The target is a gamma-glutamylcyclotransferase AIG2-like domain-containing protein.

Target sequence: MNKPEYLYHGTRKKLELLNPTQGVGYGVADNERGVYAVSDRELAIPFAISYRPLGDGAIFSVETSKRPPQIVLKDTDVDWNQVGYVYKVSSETFEQIDSEQWLSRVPVKPLEAEEIKPESYRGWIVYKSEI

Starting nanobody binder: QLQLVESGGGLVQAGGSLRLSCTASGRSRRMGWFRQGPGKEREFVALIRVFNGKTYYADSVKGRFTISRDNAKNTLYLQMNSLKSEDTAVYYCAAQQTLTRNGLLMDYWGKGTRVTVSS

The predicted pose of the binder on its target:
């Protein structure tokens, strides 16, 4: 209902400043440029996890109806040797774009950074079988 | 498990109109229409973000097609006007419930409804 005071941005990059980037979506118009963040810290964690390049038919998706969230993989895997980061940010410049996601069209300075070790989240992974 | 059921396909003359419907068994983040013409790959037609109603269209249908949604009925619509023979295709309703690192991934697909545009 109310705008949360803080949001969380998960990324594989160590950053001093979160700059707008091209979003992940369908088509150019759906891929809005910005800093993407979520209101639930646990939902940011999957975005801090590195993975093998996504070929045709590969899936890296986050099932958001469960807690902890499930990371669903098909024809790919986690890059277990790469740490990522979850940045806590002020919500001040963000607009809500869906039930969990928020977008800032301007750069955002992190308030806090949390290092994410993929090994700690092995229990969140669900591998889908190939047909 | 989200289920999507399309309806409203049929035969229509060029220049005519047709309205497709898709009833969803639950809510999602994005819903859209895709189509596959004879001998072609499946292609994007239109998309709506459920939260804020923002819409996106393929260039080939802008100004002729309108995507809309009835939130209360969880029903997605595609109003197709000024139909052309190249619009002949099976039209699929699709929905995204997960957050994905694949920008093109829709999680659920309907079985499709056929639209044939005759000259």

Every structure and binding effect described here is predicted by computation, not measured.

## Trial 1

The starting nanobody is the first template. Its R29 salt-bridges target D98 and E100, while its R101 hydrogen-bonds to the target backbone and lies against F47, Y51 and F60. What do R29->S and R101->N do together?

Result: They are predicted to impair binding severely, and no reliable bound arrangement emerges. Shorter, neutral side chains probably cannot replace these contacts, though either change could be responsible.

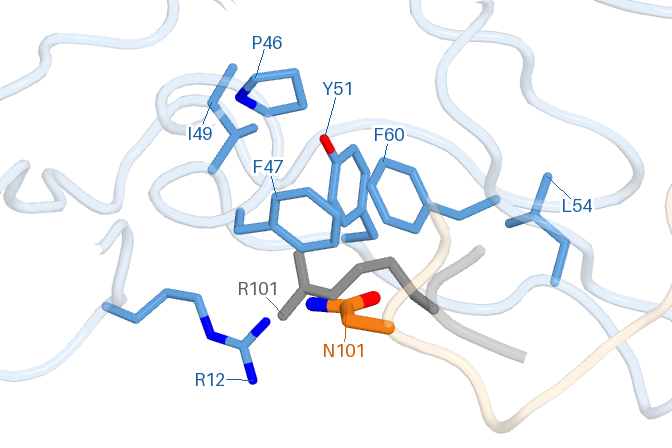
Binder R101->N near target P46, F47, Y51 and F60, with the old side chain gray, the new orange and target residues blue. Only one of the repeated predictions is pictured each time, with dashes for its possible hydrogen bonds; a bond that most other predictions lack is treated as absent in the text.

## Trial 2

Binder F51 rests against the target loop from Q96 to S99. How does F51->A fare?

Result: The variant is a much poorer predicted binder and cannot be placed with confidence. The ring's broad contact with this loop appears important.

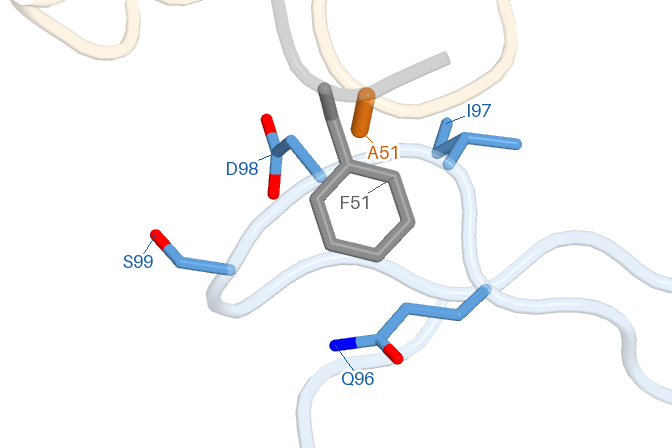
Binder F51->A beside target Q96 to S99.

## Trial 3

Binder F51 covers that same loop, and binder Y56 contacts target A29 and D30. What follows from F51->I with Y56->Q?

Result: Predicted binding is greatly impaired, with no dependable placement. Lost aromatic surface may be the cause, at either position or both.

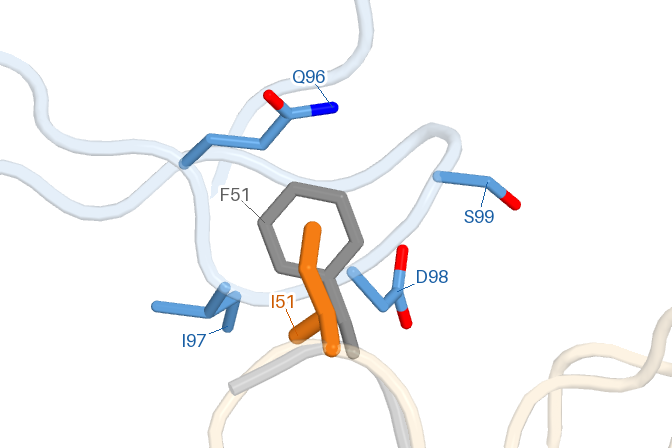
Binder F51->I beside target Q96 to S99.

## Trial 4

Binder L47 sits against target D30. What is the effect of L47->W?

Result: The change is predicted to improve binding and enters the template. W47 only grazes target D30 and E32, but its neighbors rearrange. Binder R49 trades its bonds to target D30 for a salt bridge with E32 and contact with I97, and binder Y56 moves from target A29 to N31. The larger ring may therefore help indirectly.

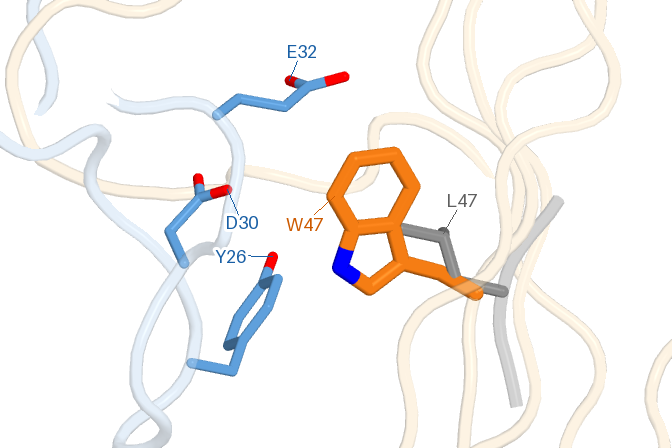
Binder L47->W near target Y26, D30 and E32.

## Trial 5

Binder R29 pairs with target D98 and E100, and binder M106 contacts target Y26. What happens with R29->E and M106->W?

Result: This is a far poorer predicted binder, with no trustworthy bound structure. The two target acids plausibly repel glutamate, although the tryptophan may also contribute.

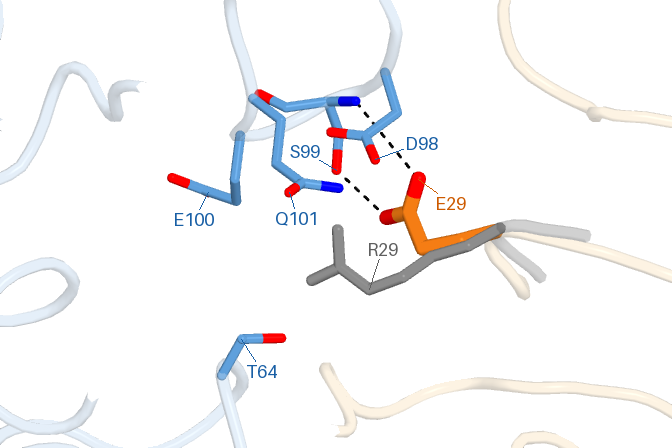
Binder R29->E near target T64, D98 and E100.

## Trial 6

Binder R29 bridges to the same acids, while binder L99 nestles among target F47, T64 and Q101. How do R29->Y and L99->Y fare?

Result: The pair is predicted to impair binding sharply. Y29 still hydrogen-bonds to target T64 but forms no salt bridges. Y99 keeps leucine's contacts and adds target D98 and E100, while binder M106 leaves target Y26. The added contacts may not compensate for the lost charge pairing.

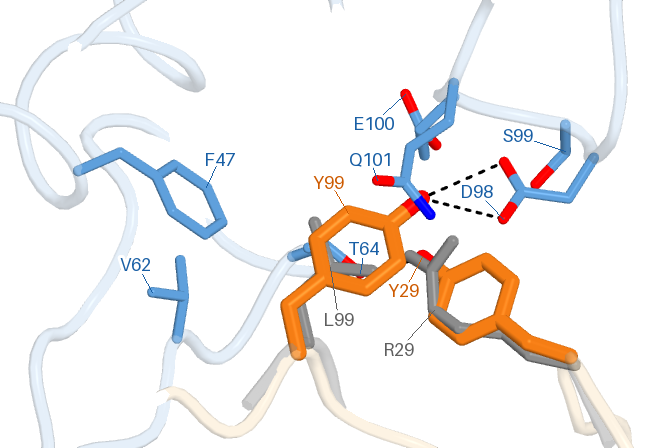
Binder R29->Y and L99->Y among target F47, T64, D98 and E100.

## Trial 7

Binder R27 has no consistent target contact. Binder N102 touches target Y51 and I59 and hydrogen-bonds to the backbone of A58 and F60. What do R27->K and N102->F do?

Result: They give a better predicted binder, which becomes the template. F102 lies against target Y51, P53, A58 and F60 and bonds backbone to backbone with F60, though binder M106 loses its hydrogen bond to target Y26. K27 makes no lasting contact, so aromatic packing on this largely nonpolar patch is the likelier explanation, but neither change is tested alone.

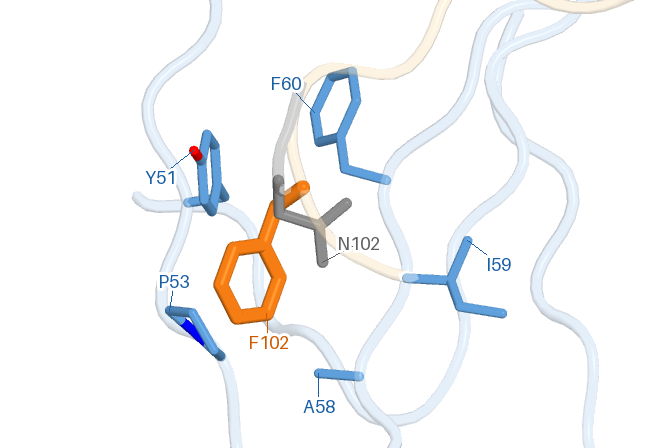
Binder N102->F near target Y51, P53, A58 and F60.

## Trial 8

Binder T100 only brushes target V24, F60 and S61. What does T100->W do?

Result: It is predicted to impair binding. W100 makes just faint contact with target Q101, and the nanobody shifts, pulling its F34 and F44 off target Y26. The original arrangement probably lacks room for tryptophan.

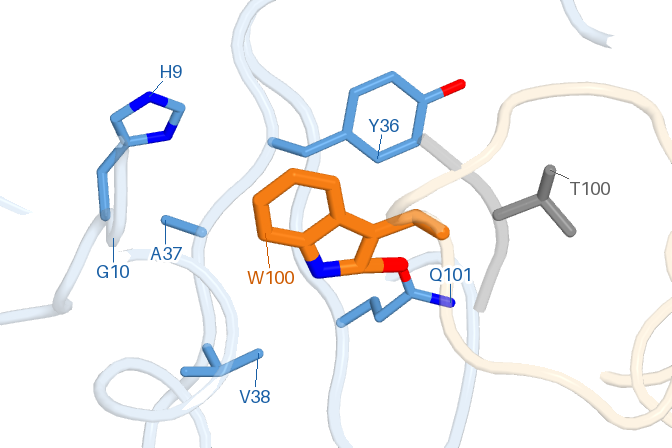
Binder T100->W near target Y36, V38 and Q101, with the old binder overlaid on the new position.

## Trial 9

Binder L99 contacts target F47, T64 and Q101, and its backbone pairs with target V62. How does L99->K fare?

Result: A much poorer predicted binder emerges, its placement uncertain. Putting a charge against target F47 is probably costly.

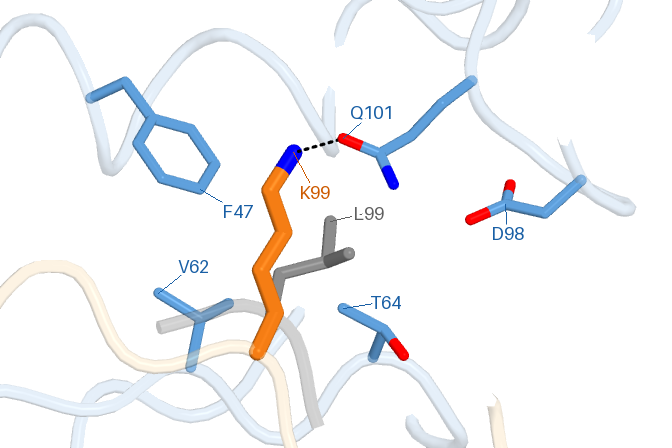
Binder L99->K near target F47, V62, T64 and Q101.

## Trial 10

In the current template, W47 leans on target Y26, and F102 covers the patch around target Y51 and F60. What follows from W47->L with F102->G?

Result: Together they are predicted to impair binding greatly. Both new residues scarcely reach the target, and binder R49 returns from target E32 to D30. Reduced packing at both sites is a plausible cause.

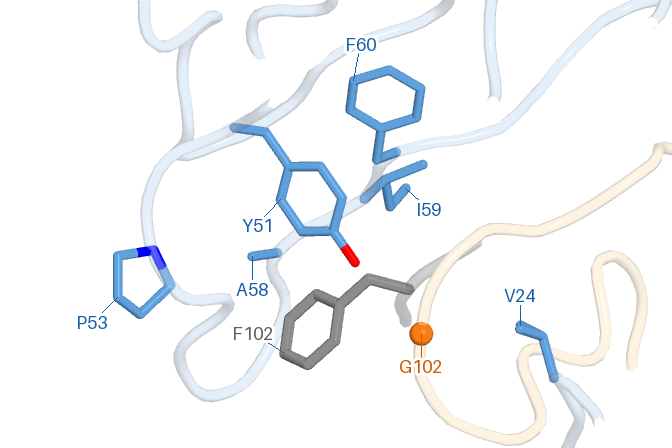
Binder F102->G near target Y51, P53 and F60.

## Trial 11

Binder R101 hydrogen-bonds to the backbone of target P46, F47 and I49, close to the similarly charged target R12. What does R101->E do?

Result: The variant is a far poorer predicted binder. E101 gains a salt bridge with target R12 but loses those hydrogen bonds and the backbone pairing with target F60. Arginine's ability to donate bonds to backbone carbonyls seems to outweigh the nearby repulsion.

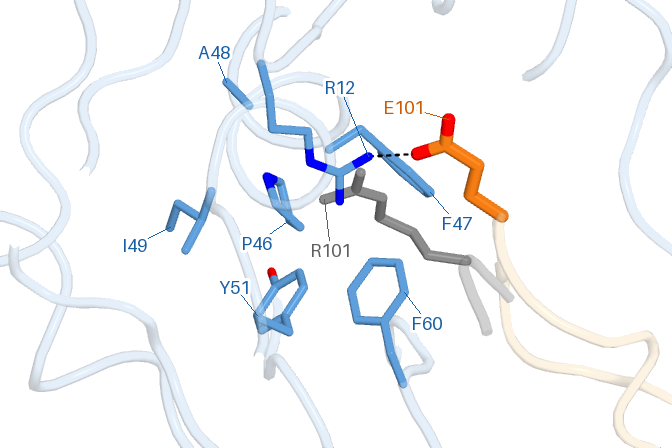
Binder R101->E near target R12, P46, F47 and I49.

## Trial 12

Binder R29 holds target D98 and E100, and binder R101 lies against target F47, Y51 and F60. How do R29->S and R101->W fare?

Result: Predicted binding is severely impaired, and no convincing complex forms. Tryptophan probably cannot reproduce arginine's backbone bonds, but losing R29 could also explain the outcome.

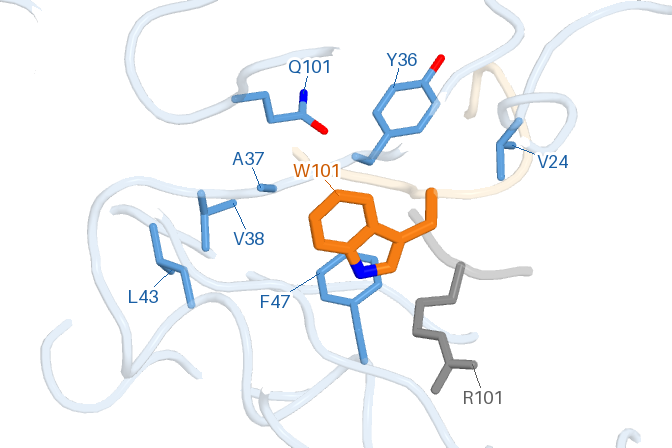
Binder R101->W near target Y36, L43 and F47, with the variant overlaid on the template's position.

## Trial 13

Binder R29 bonds to target T64, D98 and E100, while binder W47 contacts target Y26. What happens with R29->L and W47->F?

Result: The changes yield a much poorer predicted binder with no reliable placement. Leucine's inability to pair with acids is a likely factor, though the smaller ring may matter too.

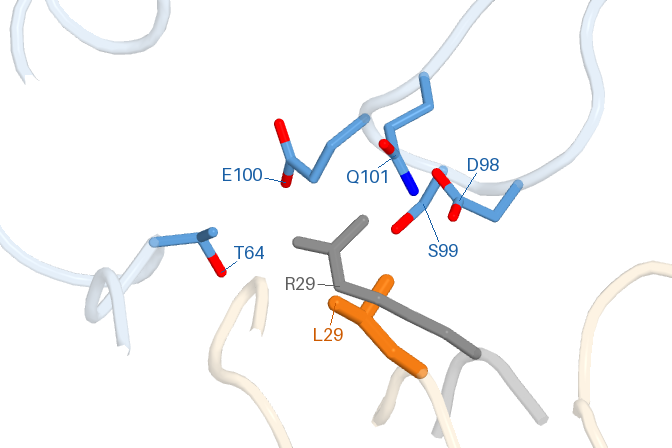
Binder R29->L near target T64, D98 and E100.

## Trial 14

Binder W47 rests on target Y26, and binder N52 skims target Q96 and I97. What do W47->L and N52->D do?

Result: They are predicted to impair binding heavily. L47 only grazes target Y26 and D30, D52 finds no lasting partner, and binder R49 loses its salt bridge to target D98. Lost bulk, or an added acid near an acidic loop, could be responsible.

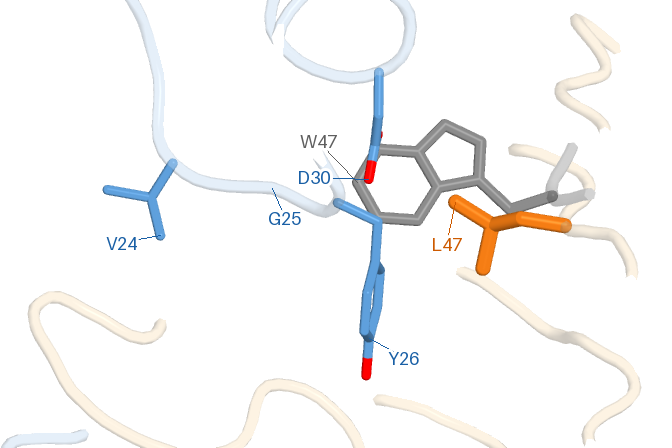
Binder W47->L near target Y26 and D30.

## Trial 15

Binder Y56 lies along target D30 to E32 and hydrogen-bonds to E32, while binder L105 touches target Y26. What follows from Y56->R with L105->W?

Result: This is a far poorer predicted binder. R56 instead engages target A29, W105 meets target G25, and binder F34 and F44 lose target Y26. Disrupted packing around Y26 may explain the decline, without singling out either change.

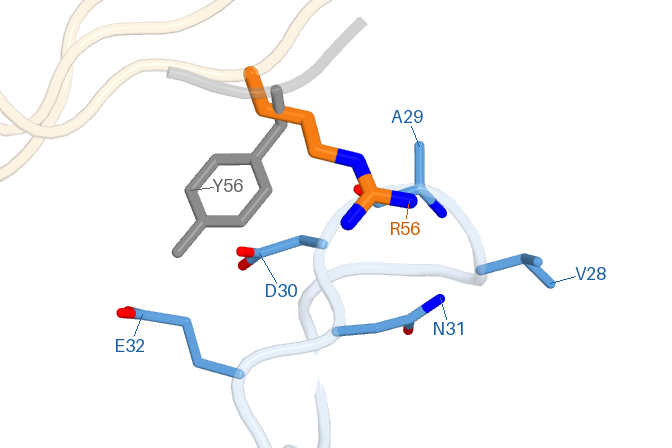
Binder Y56->R beside target A29 to E32.

## What the predictions favor

The best design carries R27->K, L47->W and N102->F. It is a far better predicted binder than the starting nanobody, with moderate confidence in its modelled interface.

Final sequence: QLQLVESGGGLVQAGGSLRLSCTASGKSRRMGWFRQGPGKEREFVAWIRVFNGKTYYADSVKGRFTISRDNAKNTLYLQMNSLKSEDTAVYYCAAQQTLTRFGLLMDYWGKGTRVTVSS

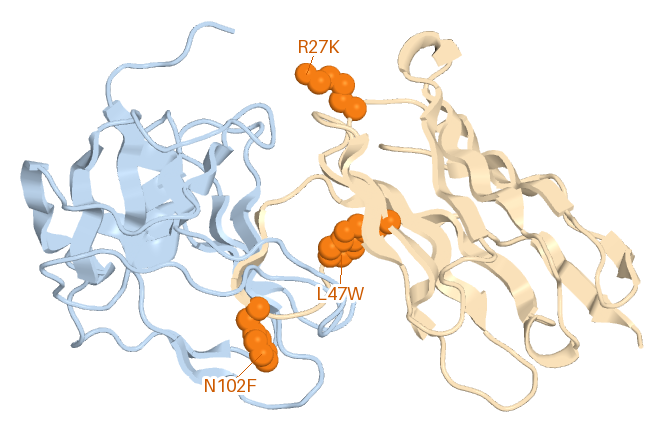
The final complex, with the target pale blue, the binder pale orange and the changed side chains as orange spheres.

The predictions favor arginine at binder position 29, facing target D98 and E100, and at 101, bonding to the target backbone around P46 to I49. They favor aromatic binder residues for packing: F51 on the target's Q96 to D98 loop, F102 near target Y51 and F60, Y56 along target D30 to E32, and W47 joining F34 and F44 around target Y26. Leucine suits binder position 99, against target F47. Single changes support the choices at 47, 51, 99 and 101, while those at 29, 56 and 102 rest on paired changes.

In the binder, the predictions disfavor replacing either arginine, shrinking the aromatics at 47, 51 or 102, placing lysine at 99, and crowding position 100 with tryptophan.